# Mutating a minibinder against a bacterial thioesterase superfamily protein

The target, a bacterial thioesterase superfamily protein or possibly one domain of it: MQKDEFALQEPVHRHALRVLYGDTDAGGVVYYANYLRFCEAGRTELMRAQVVSYRSLEEQGVILPVVDCRVRYKASARYDDLLTVETSLVEVKAVSCRFNYRLSNEQGRLLALAYTTHAAVDRSGKLTRLPPEILAGLQKLAATP

The starting binder, 77 residues long: MSEREKKVKKIRKAAEELNKAVEKDKERNIIPKARPIESEDSIDVEIVISGIKSLEEAIEAMEKYDKYIRRLQELLN

In silico complex, binder last:
Amino acid sequence: MQKDEFALQEPVHRHALRVLYGDTDAGGVVYYANYLRFCEAGRTELMRAQVVSYRSLEEQGVILPVVDCRVRYKASARYDDLLTVETSLVEVKAVSCRFNYRLSNEQGRLLALAYTTHAAVDRSGKLTRLPPEILAGLQKLAATP
Amino acid sequence: MSEREKKVKKIRKAAEELNKAVEKDKERNIIPKARPIESEDSIDVEIVISGIKSLEEAIEAMEKYDKYIRRLQELLN
């Protein structure tokens, strides 16, 4: 039996967003690539609220780009849906971390599962260690019961 | 053949079409891979993208194969 690659882990950060016309295509549903942008929004707010904003991290000379992603599509979102992006930090290493995501609508319907893996790099794109205070903050978040 | 079996067959075919199109592309760029996921009660599709340097690269890779991924999305609805 395969390990659940998309399992969330407490604490779970929840971010709400409204689907806008700009998020949809001619078929009236959210454009499939925009689910990744919704994940980014959830991750960005998790980091801001619980660790450090990406802007502040980048001012310290560390960039945290996505290097792998996987999205399991289950159902479409439509214009004017209110979505919840649930985000967990599920793995932390000195030079990498991983976030898992669950996207649902107001009725509780599961729309997508996802994960992104991130590498810490300097401004030249070379792998670098996370600053010690940032790594400690991420480790406390991933270790919280 | 049941409606579920017809849907599963269509999704498997559409995923194969995407993966074949990606394989024929002679570029050695970042590529999406489609994985149909069957369970007892559902069929889903995963899109996997590796070796990227940004979320934008993943989005661009998906957009290169837009008609195939849209087909998969339509079949899931």
């Amino acid at each position: 039996m395969q390990k659940d690659e998309f399992a969330l882990q407490e604490p779970v950060h929840r971010h709400a967003l409204r689907v806008l016309y700009g998020d949809t295509d001619a078929g009236g549903v959210v454009y499939y690539a925009n689910y990744l942008r919704f994940c980014e929004a959830g991750r960005t707010e998790l980091m801001r609220a619980q660790v450090v904003s990406y802007r502040s991290l980048e001012e310290q000379g560390v960039i945290l780009p996505v290097v792998d992603c996987r999205v399991r599509y289950k159902a479409s979102a439509r214009y004017d849906d209110l979505l919840t992006v649930e985000t967990s930090l599920v793995e932390v290493k000195a030079v990498s971390c991983r976030f898992n995501y669950r996207l649902s609508n107001e009725q509780g319907r599961l729309l997508a599962l996802a994960y992104t893996t991130h590498a810490a790099v300097d401004r030249s794109g070379k792998l670098t260690r996370l600053p010690p205070e940032i790594l400690a903050g991420l480790q406390k978040l991933a270790a919280t019961p | 053949m049941s409606e579920r079996e017809k849907k599963v067959k269509k999704i498997r075919k559409a995923a194969e079409e995407l993966n074949k199109a990606v394989e024929k592309d002679k570029e050695r760029n970042i590529i999406p891979k489609a994985r149909p996921i069957e369970s007892e009660d559902s069929i889903d599709v995963e899109i996997v993208i590796s070796g990227i340097k940004s979320l934008e690269e993943a989005i661009e890779a998906m957009e290169k194969y837009d008609k195939y991924i849209r087909r998969l999305q339509e079949l899931l609805n």

The site combined an exposed strand with a neighbouring helical surface. In the starting model, the binder's second strand and the loop after it made backbone hydrogen bonds along target Val66 to Tyr73, a stretch that also presented Asp68, Arg70 and Arg72. The binder's second helix lay across target Tyr31, Tyr32, Ala33, Leu36 and Arg37.

All structures and binding effects described here were computed, not measured. Each variant was built on, and compared with, the current lead, meaning the best design up to that point.

## Valine 48 to threonine, isoleucine 69 to phenylalanine

Applied to the starting binder, these mutations were predicted to benefit binding. Binder Val48 had rested against target Arg70, and threonine, similar in shape but carrying a hydroxyl, formed a hydrogen bond with it. In the second helix, Phe69 only grazed target Tyr32, with which isoleucine had been in firm contact.

A polar partner for the arginine was the more obvious explanation, although the two effects could not be separated. This variant became the current lead.

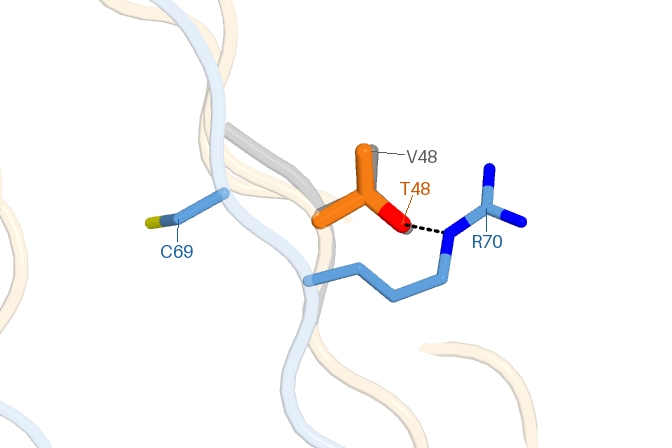
Valine 48 to threonine beside target Cys69 and Arg70, with the old side chain gray, the new one orange and target residues blue. Each close-up shows one of several predicted models, with close polar atoms joined by dashes; the text counts only contacts that most of the models share.

## Glutamate 46 to tyrosine, methionine 62 to phenylalanine

This pair was probably a neutral change for predicted binding. Binder Glu46 had formed salt bridges with target Arg70 and Arg72, while sitting near the like-charged target Glu5. Tyrosine gave up the charge, lay against both arginines and target Phe6, and hydrogen-bonded to Arg72.

Binder Phe62 kept methionine's contacts with target Tyr32 and Ala33 and also reached Leu36. The added packing may have offset the lost salt bridges. The lead was unchanged.

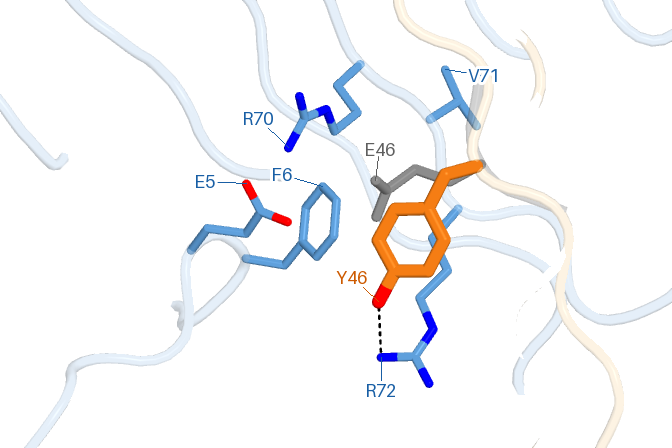
Glutamate 46 to tyrosine, with target Glu5, Phe6, Arg70 and Arg72.

## Isoleucine 59 to threonine, methionine 62 to valine

Versus the current lead, this variant was predicted to be a far weaker binder. Both mutations shrank side chains on the binder's second helix. Thr59 still touched target Arg37 but lost Leu36, and Val62 kept target Ala33 but fell short of Tyr32.

The pair probably left a hydrophobic patch poorly filled, and a new salt bridge from binder Glu63 to target Arg37 did not make up for it. Both mutations were discarded.

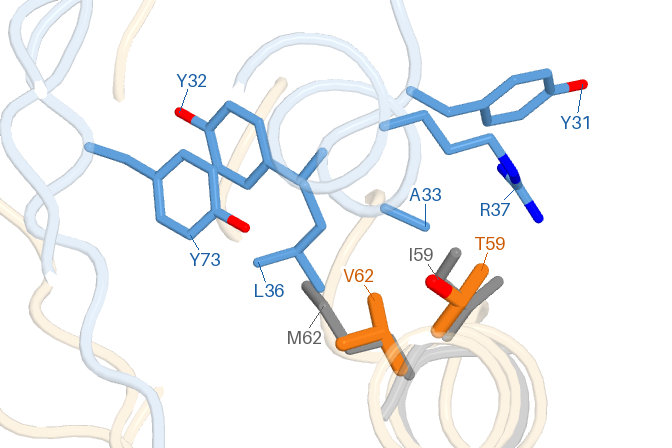
Isoleucine 59 to threonine and methionine 62 to valine, facing target Tyr32, Ala33, Leu36 and Arg37.

## Threonine 48 to valine, serine 54 to glycine

This variant was dropped, as it was expected to bind less well. Returning binder position 48 to valine traded the hydrogen bond with target Arg70 for simple packing. Gly54 preserved serine's backbone bond to target Val66, though nearby binder Ile52 lost touch with target Asp68.

The result fitted a useful role for the threonine hydroxyl, but glycine might also have loosened the loop.

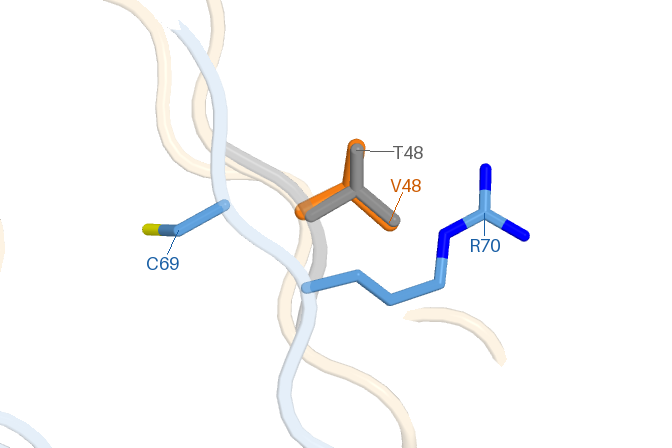
Threonine 48 to valine, next to target Cys69 and Arg70.

## Glutamate 46 to proline, leucine 72 to phenylalanine

In this binder, the two mutations were predicted to be highly detrimental, and neither was kept. Binder Pro46 still touched target Arg70 and Arg72 but could form no salt bridges, and neighbouring Val45 lost its backbone bond to target Tyr73. Binder Leu72 had only brushed target Tyr32, and phenylalanine found no lasting contact.

Proline lacks an amide hydrogen and restricts the backbone, so a distorted strand was a plausible cause, although the phenylalanine may have contributed.

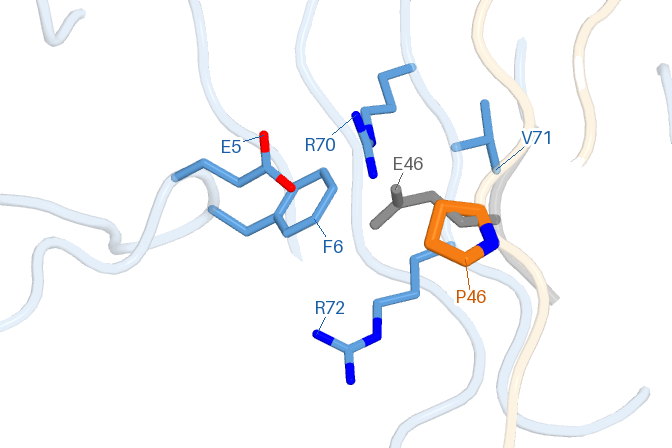
Glutamate 46 to proline, with target Glu5, Phe6, Arg70 and Arg72.

## Aspartate 44 to alanine

This mutation probably made a better binder, according to the prediction. Binder Asp44 had formed a salt bridge with target Lys74. Alanine lost it yet stayed against target Arg72 and Lys74, and binder Ser42 gained a hydrogen bond to the lysine.

Exposed salt bridges often contribute little, because water competes for both partners. Aspartate also suits strands poorly, so removing it may have let this end of the strand settle. The variant became the current lead.

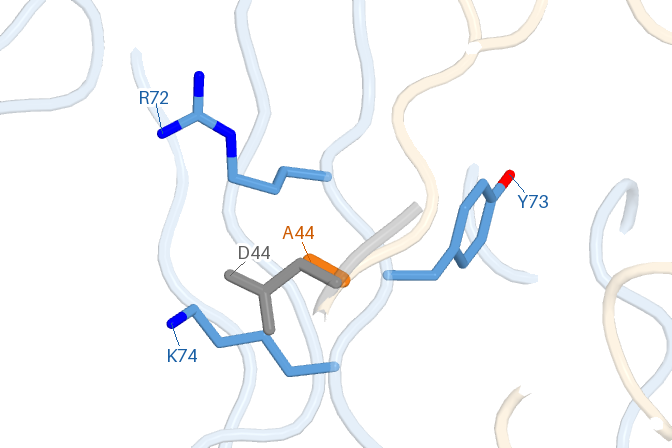
Aspartate 44 to alanine, near target Arg72, Tyr73 and Lys74.

## Glycine 51 to leucine, isoleucine 52 to histidine

Compared with the current lead, this variant was modelled as a much weaker binder. Binder Gly51 and Ile52 had both made backbone hydrogen bonds with target Val67, and both lost them. Leu51 barely reached target Val67 and Asp68, while His52 still lay along Val66 to Asp68 and bonded to the backbone of Val66.

Disrupted pairing in this loop probably explained the decline, though neither mutation could be singled out. The lead stayed as it was.

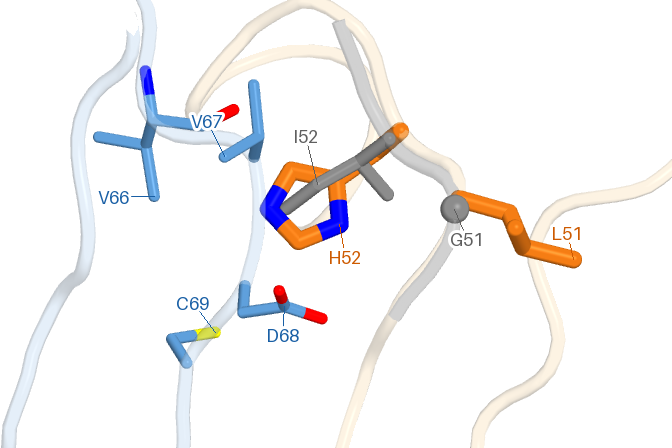
Glycine 51 to leucine and isoleucine 52 to histidine, along target Val66, Val67, Asp68 and Cys69.

## Lysine 10 to alanine

The alanine variant was set aside, with binding predicted to be worse. Position 10 lay in the binder's first helix, and neither side chain had a stable contact with the target. Elsewhere, binder Ile59 shifted from target Leu36 to Ala33, Ser50 hydrogen-bonded to target Asp68, and Phe69 settled against target Tyr32.

These contacts did not explain the result. An indirect effect on the binder's fold was possible.

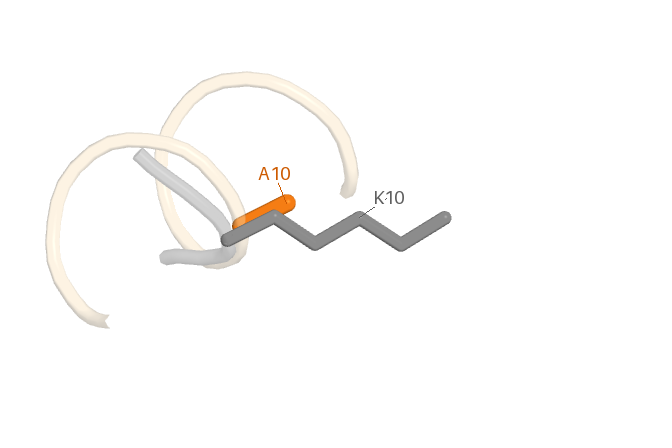
Lysine 10 to alanine, with no target residue close enough to be drawn.

## Proline 32 to methionine, glycine 51 to lysine

Applied together, these mutations were predicted to improve binding. Binder position 32, in the first strand, had no steady target contact before or after. Binder Lys51 kept the backbone bond to target Val67, showing that this position could accept a large side chain.

Binder Glu63 gained a salt bridge with target Arg37, and Phe69 closed on target Tyr32. Binder Glu46 lost its bridge to target Arg70, and Ala44 lost its contacts. Removing proline may have regularized the first strand, or lysine may have suited the nearby acidic target Asp68, though no such contact appeared. Both mutations passed into the new lead.

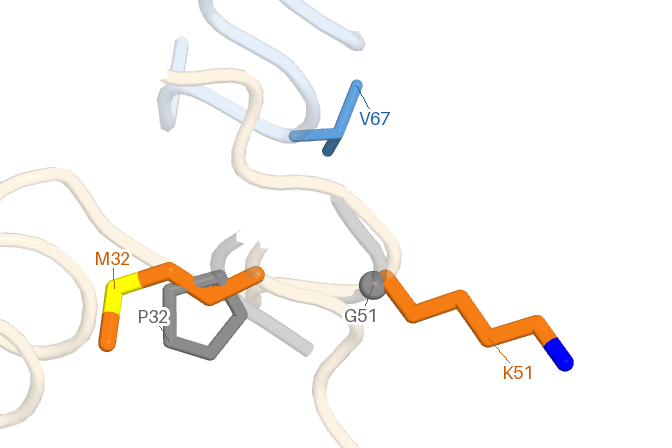
Glycine 51 to lysine and proline 32 to methionine, with target Val67.

## Glutamate 46 to tyrosine

On its own, this mutation probably gave a worse binder in the model, and it was not kept. Binder Tyr46 again lay against target Phe6, Arg70 and Arg72, but it replaced the salt bridge to Arg72 without forming a hydrogen bond.

Aromatic packing apparently could not substitute for the charge here. The earlier neutral result with tyrosine had included that hydrogen bond, Phe62 and a different lead, any of which might have cushioned the loss.

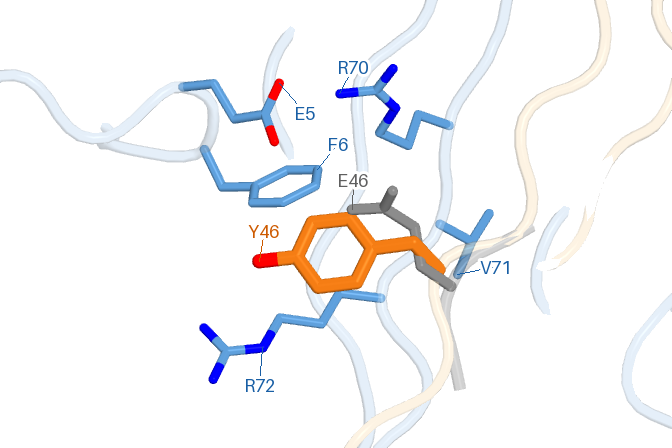
Glutamate 46 to tyrosine, shown among target Glu5, Phe6, Arg70 and Arg72.

## Glutamate 46 to tyrosine, glutamine 73 to serine

Against the current lead, this variant was likely the weaker binder by prediction. Binder Tyr46 once more exchanged the salt bridge with target Arg72 for packing. Binder Ser73 kept glutamine's contact with target Tyr32 and its hydrogen bond to Ser76, but the shorter side chain lost the bond to the backbone of target Val30.

Since tyrosine alone had already fared worse, the serine's share was unclear. Neither was carried forward.

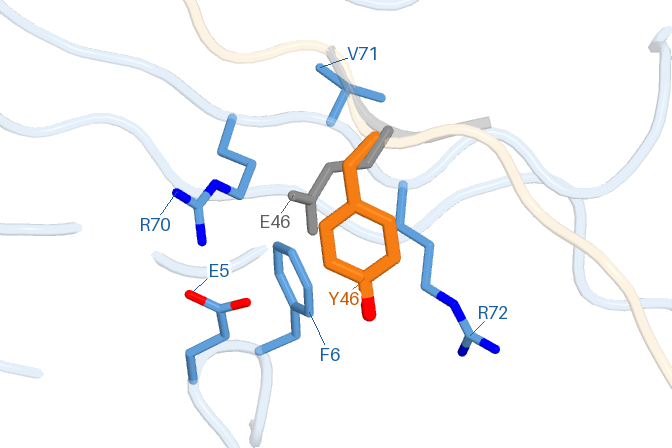
Glutamate 46 to tyrosine, beside target Phe6, Arg70 and Arg72.

## Arginine 35 to tyrosine

This variant brought no predicted gain or loss, so the lead stood. Binder Arg35, in the first strand, had sat close to the like charges of target Arg70 and Arg72. Tyrosine removed that charge and only skimmed Arg70.

Binder Glu46 regained its salt bridge to target Arg70, while Thr48 lost its hydrogen bond to the same residue. Any relief from repulsion may have been small, or cancelled by such exchanges.

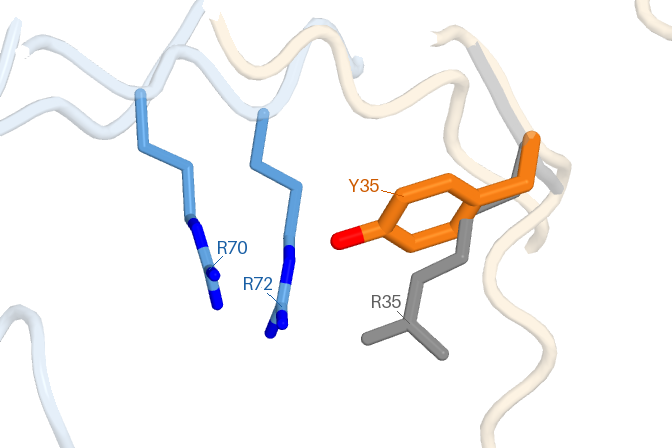
Arginine 35 to tyrosine, near target Arg70 and Arg72.

## Alanine 14 to valine, asparagine 29 to proline

These mutations were predicted to be neutral for binding and were not adopted. Binder position 14 lay in the first helix and position 29 in a loop. Neither engaged the target consistently before or after, and the interface was unchanged. Proline was apparently easier to accommodate in this loop than in the pairing strand.

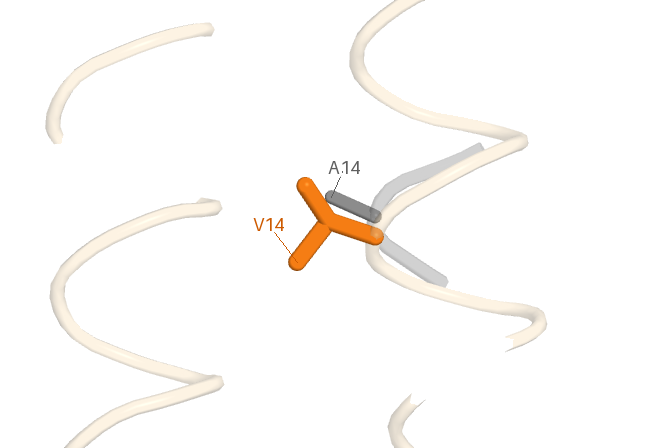
Alanine 14 to valine, with no target residue near enough to show.

## Isoleucine 47 to valine, methionine 62 to isoleucine

The prediction marked this pair as a probable neutral change, leaving the lead in place. Binder Val47 retained the backbone bond to target Val71 and the contact with Tyr73. Binder Ile62, like methionine, touched target Tyr32 and Ala33.

Isoleucine thus reached the tyrosine that valine had missed from position 62, suggesting that sufficient length mattered more than an unbranched shape.

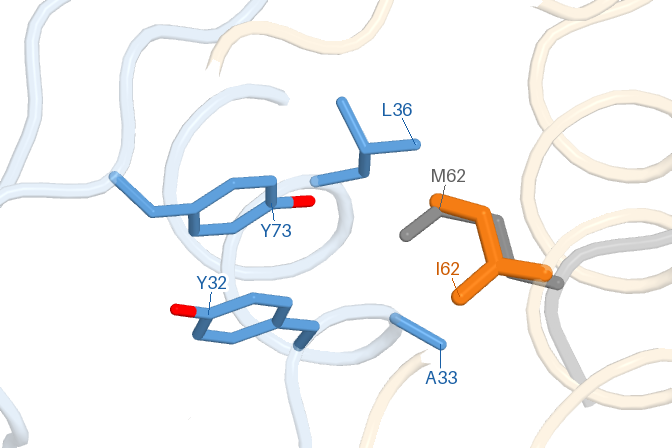
Methionine 62 to isoleucine, facing target Tyr32, Ala33, Leu36 and Tyr73.

## Valine 45 to isoleucine

Versus the current lead, this variant was expected to bind about equally well, and it was not taken up. Binder position 45 held target Tyr73 through a backbone hydrogen bond in both designs. Both side chains favor strands, and the extra carbon found no new contact.

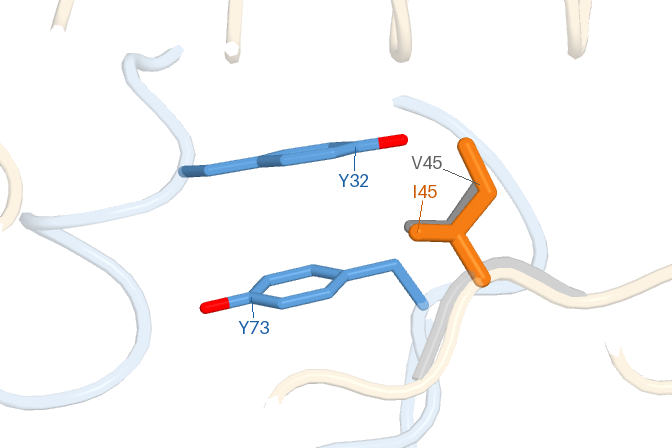
Valine 45 to isoleucine, near target Tyr32 and Tyr73.

## Isoleucine 59 to leucine, aspartate 66 to glutamate

This variant showed neither gain nor loss in predicted binding. Binder Leu59 kept target Leu36 and Arg37 and added Ala33, while Glu66 rested against target Tyr31 as aspartate had. Binder Glu63 lost its salt bridge to target Arg37, and Glu46 regained one with target Arg70.

Each mutation preserved its position's chemical character, which probably explained the tolerance. The lead was retained.

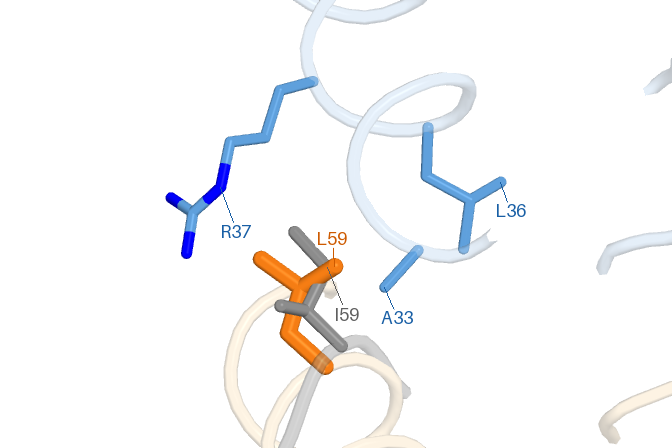
Isoleucine 59 to leucine, against target Ala33, Leu36 and Arg37.

## Arginine 35 to glutamine, isoleucine 37 to aspartate

Applied to the lead, this pair was predicted to leave binding about the same, and it was not carried forward. Binder Gln35 removed the positive charge near target Arg70 and Arg72 and made no steady contact. Binder Asp37 kept isoleucine's contact with Arg72 and added a salt bridge.

The charges looked better matched, but solvent exposure or aspartate's poor fit in a strand may have erased any benefit.

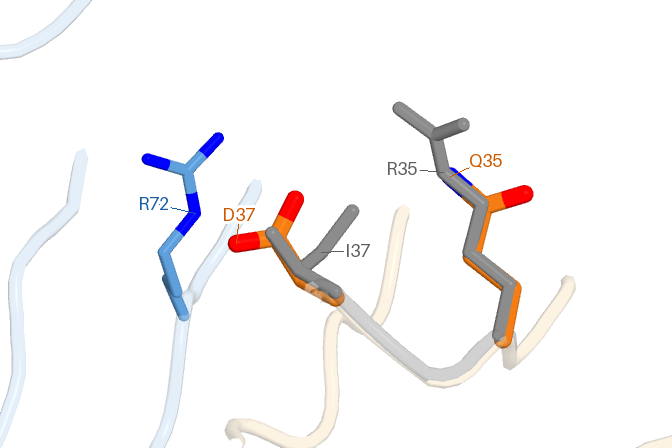
Arginine 35 to glutamine and isoleucine 37 to aspartate, beside target Arg72.

## The final design and what the target favored

The best design overall: MSEREKKVKKIRKAAEELNKAVEKDKERNIIMKARPIESEDSIAVEITISKIKSLEEAIEAMEKYDKYFRRLQELLN

It carried proline 32 to methionine, aspartate 44 to alanine, valine 48 to threonine, glycine 51 to lysine and isoleucine 69 to phenylalanine. It was predicted to bind far better than the starting design, and its interface was modelled with confidence.

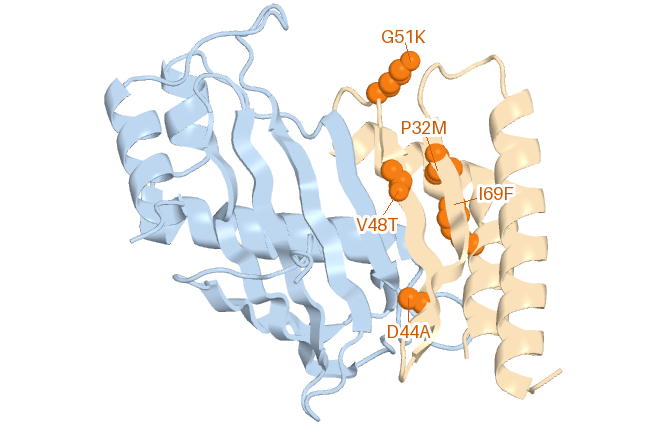
The final complex, with the target pale blue, the binder pale orange and side chains that differ from the start as orange spheres.

The predictions favored unbroken backbone pairing with target Val66, Val67, Cys69, Val71 and Tyr73, supplied by binder positions 45, 47, 49, 51, 52 and 54. Along that strand they favored glutamate at binder position 46 facing target Arg72, and alanine over aspartate at 44. Threonine at 48 facing target Arg70 and lysine at 51 also looked suitable, though both were tested only alongside other mutations.

On the helical surface, the predictions favored hydrophobic side chains large enough to cover target Tyr32, Ala33 and Leu36. Isoleucine or leucine served at binder position 59, and methionine, isoleucine or phenylalanine at 62. Binder Leu55, Phe69 and Gln73 completed that face.

The changes to avoid, by these predictions, were shrinking binder positions 59 and 62 together, placing proline in the pairing strand, disturbing the loop's bonds to target Val67, and replacing Glu46 with tyrosine alone or Lys10 with alanine. Further charge matching at binder positions 35 and 37 offered no predicted advantage.